The target is a DUF1801 domain-containing protein from Alphaproteobacteria.

Target sequence: MDSDGRQTWARLLTRFAAEETDVAAGCMMSAEALTFASKVFAFYSTKGGRIGLGCRLGRDYPIASLGLGDWQYLAPFKTKPPMRDWIVAGVGDLEKWPELCALALDLARNGKRPQP

Starting minibinder sequence: MSLYERRDDLFDAVMDIAAKHPGSKRIGELFFYNDAEKELIAAMREFAERLSGEDREKLERLADELAEIYREIEAQ

All structures and outcomes described here are computational predictions, and none has been tested experimentally.

## Trial 1: Position 18

A18→S is predicted to stabilize the complex and gives a new baseline. In the binder's first helix, alanine and serine alike only graze target C27, M28 and M29, so the contacts do not explain the gain.

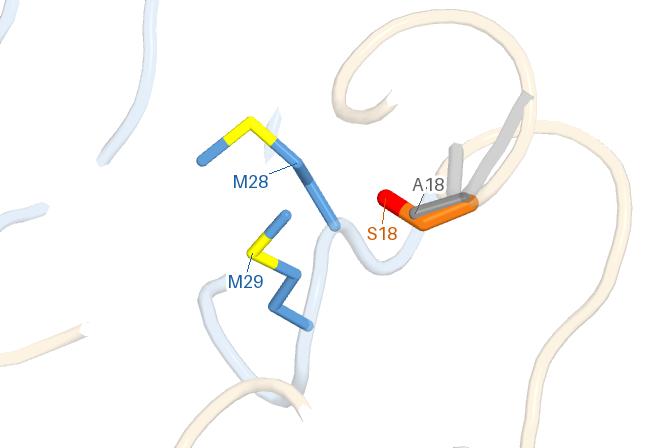
A18→S beside target M28 and M29, with the old side chain in gray, the new one in orange and target residues in blue. These views use one predicted model apiece and draw its polar contacts as dashes; the text goes by what most predictions agree on, which may be fewer bonds.

## Trial 2: Positions 4, 7, 25 and 34

Y4→D/R7→N/K25→I/N34→D sharply decreases predicted affinity. In helix 1, binder Y4 rests on target K80 and P81, whereas aspartate reaches only P81. Binder R7 lies against target F77 and hydrogen-bonds to the backbone of P81 and P82. The shorter asparagine keeps the P81 bond and meets M83 but loses the rest. Positions 25 and 34 remain peripheral, so shortening the helix 1 side chains is a plausible, though unisolated, cause.

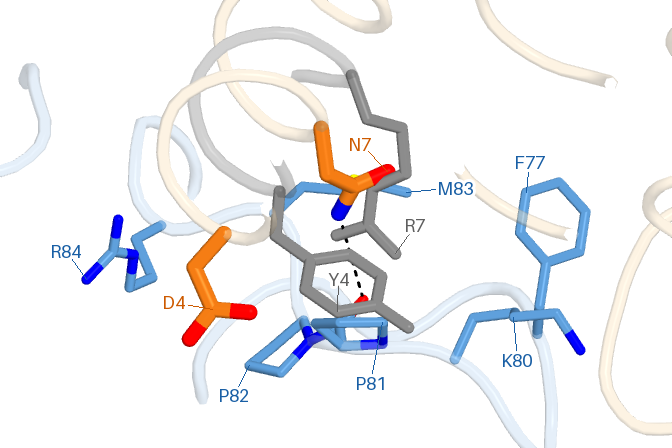
R7→N and Y4→D, with target F77 and K80 through R84.

## Trial 3: Positions 7, 8, 24 and 33

R7→Q/D8→E/S24→N/Y33→E is computed to be highly unfavorable. Glutamine retains none of the interactions of binder R7. In the binder's loop, E33 gives up the tyrosine's packing on target K78 and its backbone hydrogen bond with P76, while position 24 stays marginal. Binder E8 gains salt bridges to target R59 and R84, but it also approaches the like-charged D85, and the new pairs evidently fail to offset the losses.

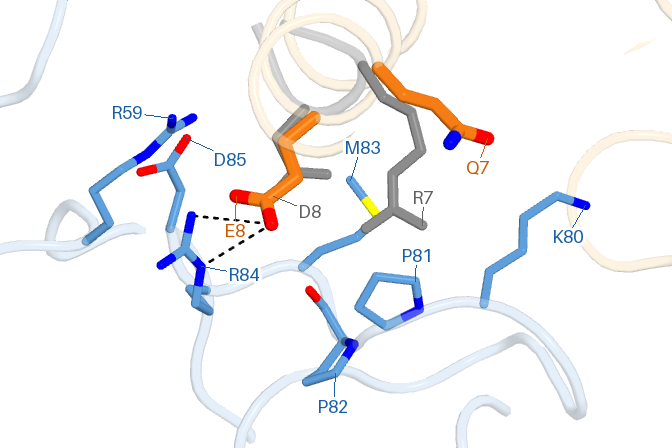
D8→E and R7→Q, with target R59 and K80 through D85.

## Trial 4: Positions 8, 11, 28 and 34

D8→Y/F11→W/G28→V/N34→W is predicted to destabilize the complex severely. The variant cannot be placed reliably, so its contacts are unknown. In the baseline, binder D8 and F11 both lean on target M83, and F11 also meets F77. Every substitution adds bulk, which suggests crowding without identifying where.

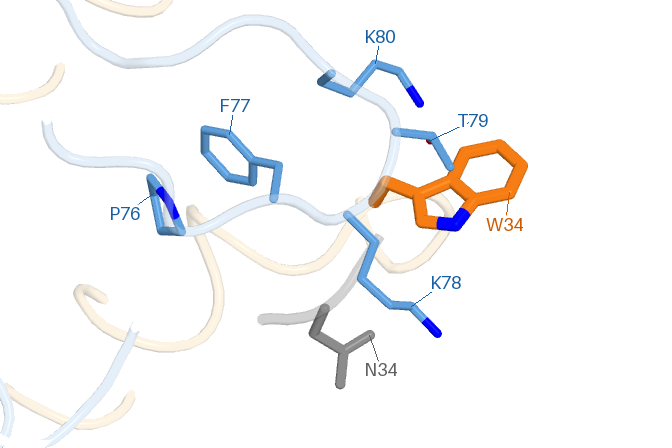
N34→W laid onto the baseline pose, with target P76 through K80.

## Trial 5: Positions 4, 15, 31 and 33

Y4→W/M15→E/F31→L/Y33→Q is predicted to be very harmful, and the binding geometry becomes uncertain. Binder M15 ordinarily sits against target M28 and W86, where a carboxylate would be costly to bury. That is one possible explanation, but the aromatic residues at binder positions 4, 31 and 33 all contact the target and change at the same time.

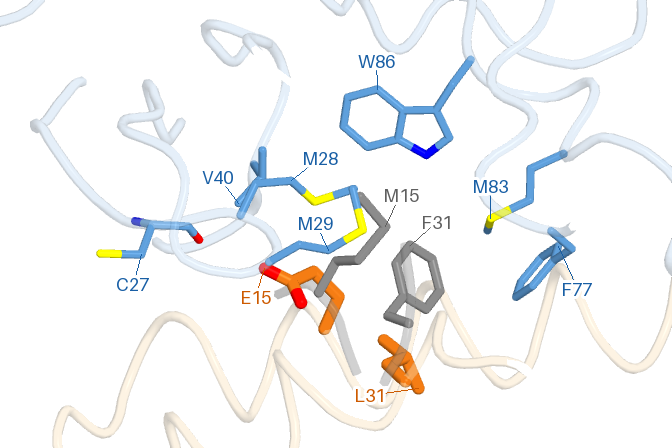
M15→E and F31→L, with target residues including M28, M29, F77, M83 and W86.

## Trial 6: Position 33

Y33→M is predicted to be harmless but brings no clear gain, so the baseline stands. Methionine merely brushes target P76, losing the tyrosine's backbone hydrogen bond there and its packing on K78. Nearby, binder D35 lets go of a backbone hydrogen bond and packing with target T79. These loop contacts appear dispensable, at least with methionine in place.

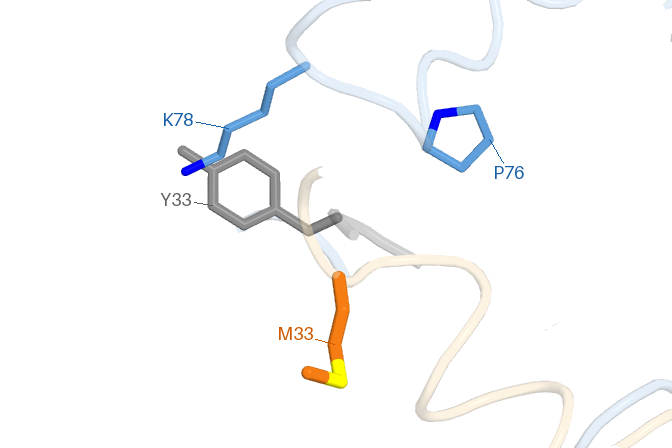
Y33→M, with target P76 and K78.

## Trial 7: Positions 31, 32 and 58

With F31→L/F32→G/K58→R, predicted affinity increases, and all three mutations enter the baseline. In the loop, binder F31 touches target M29, P76, F77 and M83. Leucine keeps P76 and F77 and adds a backbone hydrogen bond to K47. Glycine trades the packing of binder F32 on target K47 and P76 for a backbone-to-backbone hydrogen bond with P76.

Binder F11 and S24 now pack on target M29, while position 58 in helix 4 stays out of contact. A smaller, more flexible loop may settle better against the target, although no mutation can be credited individually.

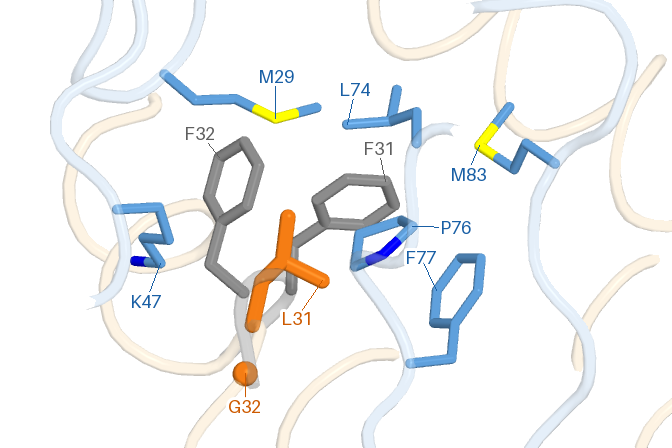
F31→L and F32→G, with target M29, K47, L74, P76, F77 and M83.

## Trial 8: Position 16

D16→N is computed to be unfavorable. Both residues sit in helix 1 against target K39 and hydrogen-bond to the backbone of V40, but the neutral amide cannot keep the salt bridge to R56. Binder D12 also stops packing on that arginine. Weaker engagement of target R56 probably explains the decline, despite a new salt bridge from binder E5 to target R59.

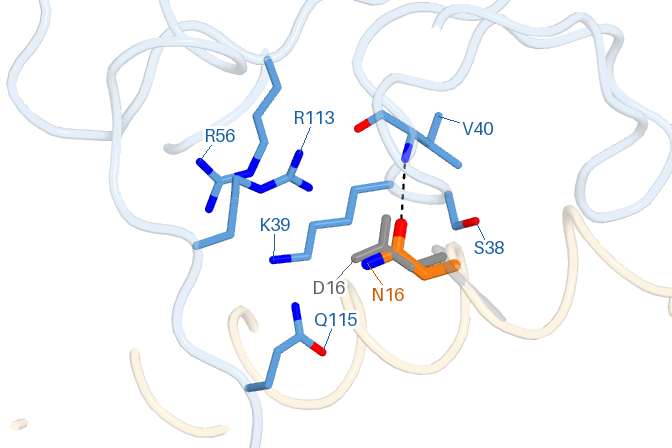
D16→N, with target residues including S38, K39, V40 and R56.

## Trial 9: Positions 4, 12 and 59

Predicted affinity decreases steeply with Y4→E/D12→E/L59→M. Binder E12 preserves the aspartate's salt bridge to target R56 and hydrogen bond to W86, while pressing against W86 and the like-charged D85. Binder position 59 makes no lasting contact. As in trial 2, an acid replacing binder Y4 loses the packing on target K80. Binder R7 and F11 also slip off target F77, and binder L31 off P76, suggesting that the damage lies mainly along this target loop.

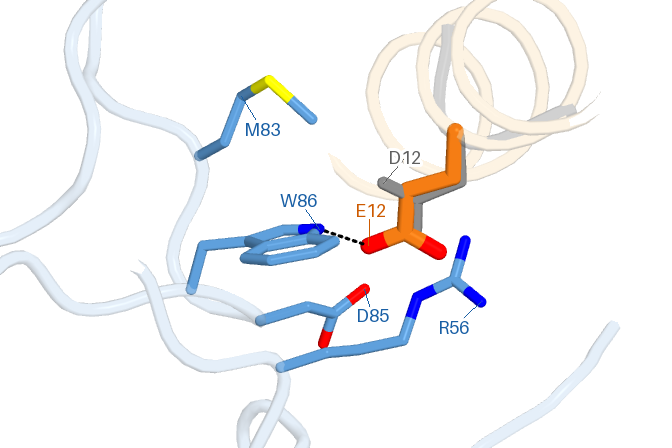
D12→E, with target R56, M83, D85 and W86.

## Trial 10: Position 5

E5→D is predicted to destabilize the complex. Near the start of helix 1, glutamate packs on target R59 and makes a backbone-mediated hydrogen bond with it, whereas aspartate offers only a salt bridge. The ion pair may not compensate for the lost packing, and aspartate is generally the poorer helix former.

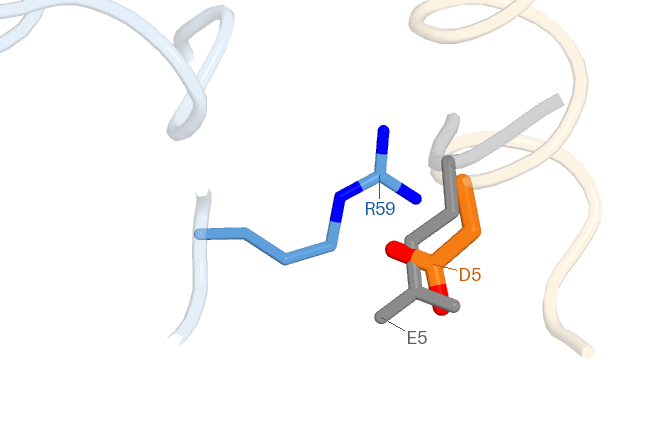
E5→D, with target R59.

## Trial 11: Positions 12, 16, 18 and 70

D12→E/D16→N/S18→A/Y70→F is computed to be favorable and becomes the baseline. Binder E12 maintains the links to target R56 and W86, while N16 holds target K39 and the V40 backbone without a salt bridge. The restored binder A18 packs on target M28 as well as M29, and binder V14 joins it on M29. In helix 4, binder F70 packs on target F77, which the tyrosine only skimmed.

D16→N alone is predicted to be harmful and A18→S alone helpful, so context evidently matters. The longer E12 may serve target R56 well enough to make a second acid unnecessary, or the added nonpolar packing may outweigh the cost.

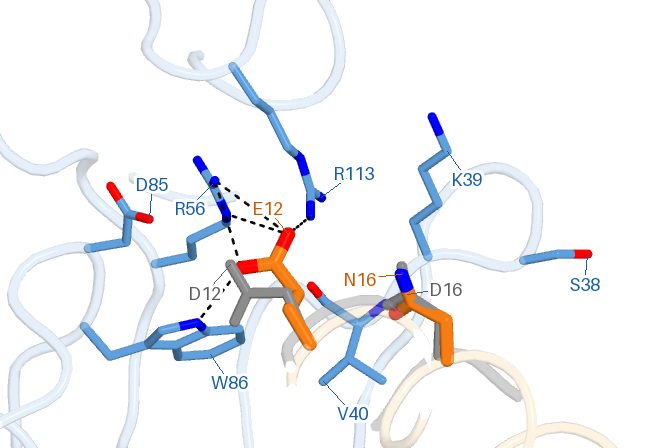
D12→E and D16→N, with target residues including K39, V40, R56, D85 and W86.

## Trial 12: Positions 5, 12, 16 and 25

A large decrease in predicted affinity follows E5→Q/E12→L/N16→A/K25→Y. No dependable binding mode emerges, but the new side chains at binder positions 5 and 12 cannot form salt bridges to target R59 and R56. Nor can alanine's side chain hydrogen-bond to the backbone of target V40. Since binder K25 is peripheral, removing these polar groups from helix 1 is the likelier cause.

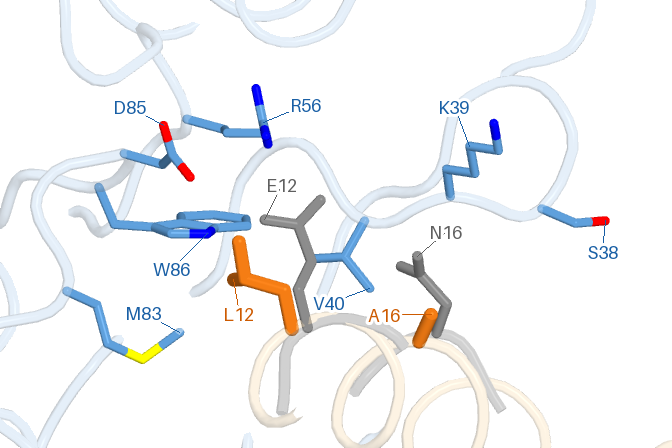
E12→L and N16→A laid onto the baseline pose, with target residues including K39, V40, R56 and W86.

## Trial 13: Positions 5, 11, 16 and 31

E5→D/F11→L/N16→H/L31→I is predicted to be strongly destabilizing. Binder D5 retains both packing and a salt bridge with target R59. Binder L11, however, reaches target F77 and M83 but no longer M29, and binder H16 loses the hydrogen bond to target V40. Binder I31 shifts from target P76 to M29. Binder V14, M15 and A18 lose packing on target M29, W86 and M28, respectively, suggesting that helix 1 fits less closely overall.

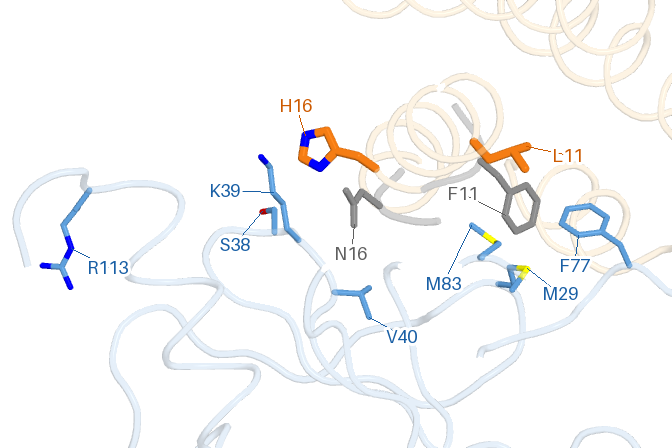
N16→H and F11→L, with target residues including M29, K39, V40, F77 and M83.

## Trial 14: Position 72

E72→K leaves predicted affinity essentially unchanged and is not carried forward. Neither side chain at this helix 4 position engages the target, which is consistent with a tolerated charge reversal.

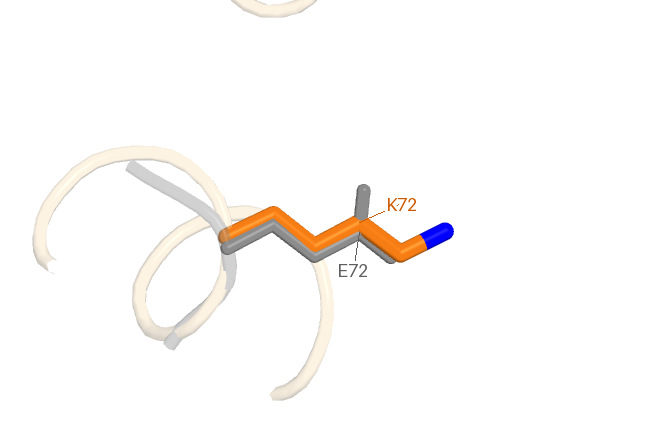
E72→K, with no target residue close enough to be drawn.

## Trial 15: Positions 11, 12 and 28

F11→K/E12→I/G28→Y is computed to be very unfavorable, leaving no trustworthy model of the interface. Lysine introduces a charge where binder F11 nestles among target M29, F77 and M83. Isoleucine cannot reproduce the polar bonds of binder E12 to target R56 and W86. In helix 2, tyrosine adds bulk where binder G28 passes close to target M29 and K47. Any of these could be responsible.

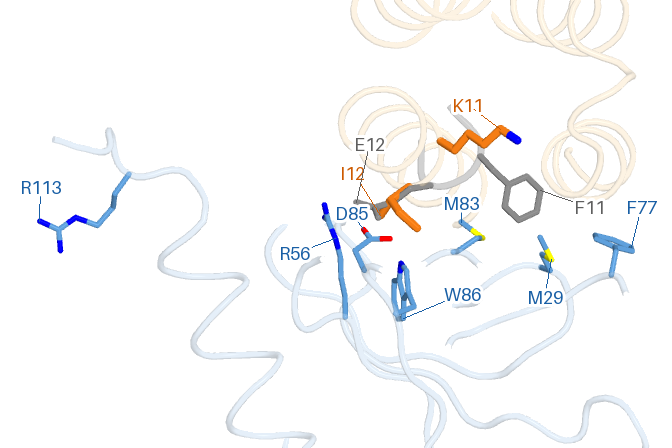
E12→I and F11→K, with target residues including M29, R56, F77, M83 and W86.

## Trial 16: Position 16

N16→Q is predicted to be harmful. Glutamine keeps the contact with target K39 and the hydrogen bond to V40, and even adds packing on V40. Elsewhere, binder V14 and A18 lose packing on target M29 and M28, and binder E5 loses its salt bridge to target R59. The extra methylene may nudge helix 1 out of position.

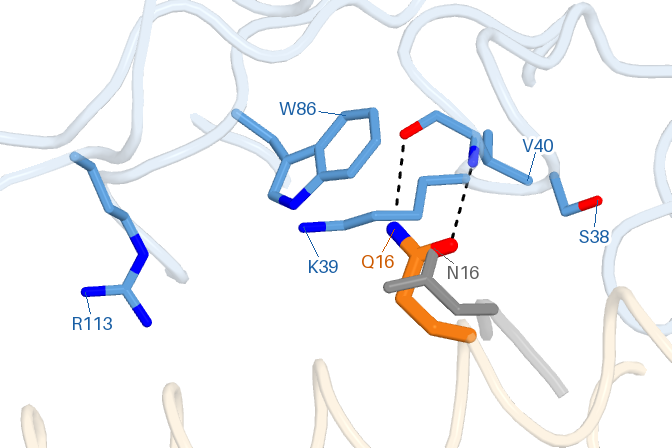
N16→Q, with target S38, K39, V40, W86 and R113.

The best design overall comes from trial 11 and differs from the start by D12→E/D16→N/F31→L/F32→G/K58→R/Y70→F. Its predicted affinity is much higher, and its interface is modelled with confidence.

Final sequence: MSLYERRDDLFEAVMNIAAKHPGSKRIGELLGYNDAEKELIAAMREFAERLSGEDRERLERLADELAEIFREIEAQ

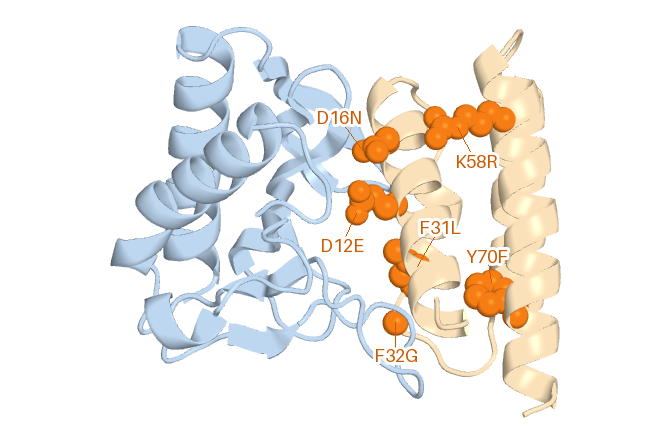
The final complex, with the target in pale blue, the binder in pale orange and side chains that differ from the start as orange spheres.

The predictions favor a binder whose first helix covers target M28, M29, F77, M83 and W86 with nonpolar side chains: phenylalanine at binder position 11 and methionine at 15, supported by V14 and A18. Binder L40 and F70 add packing on target F77. Binder Y4 and R7 supply the aromatic surface and long reach that suit target K80 and P81, while compact L31 and G32 fit against target P76.

On the polar side, the predictions favor acids facing the target's arginines, with binder E5 and D9 at R59 and binder E12 at R56, where it also bonds to W86. Binder position 16 suits a short side chain that hydrogen-bonds to the backbone of target V40: aspartate alongside D12, or asparagine in the final context.

Lengthening position 16 or shortening position 5 is computed to be unfavorable even in isolation. Replacing Y4 or R7, placing charge at 11 or 15, making 12 hydrophobic and adding bulk at 28 also seem best avoided, although that evidence comes only from combined mutations.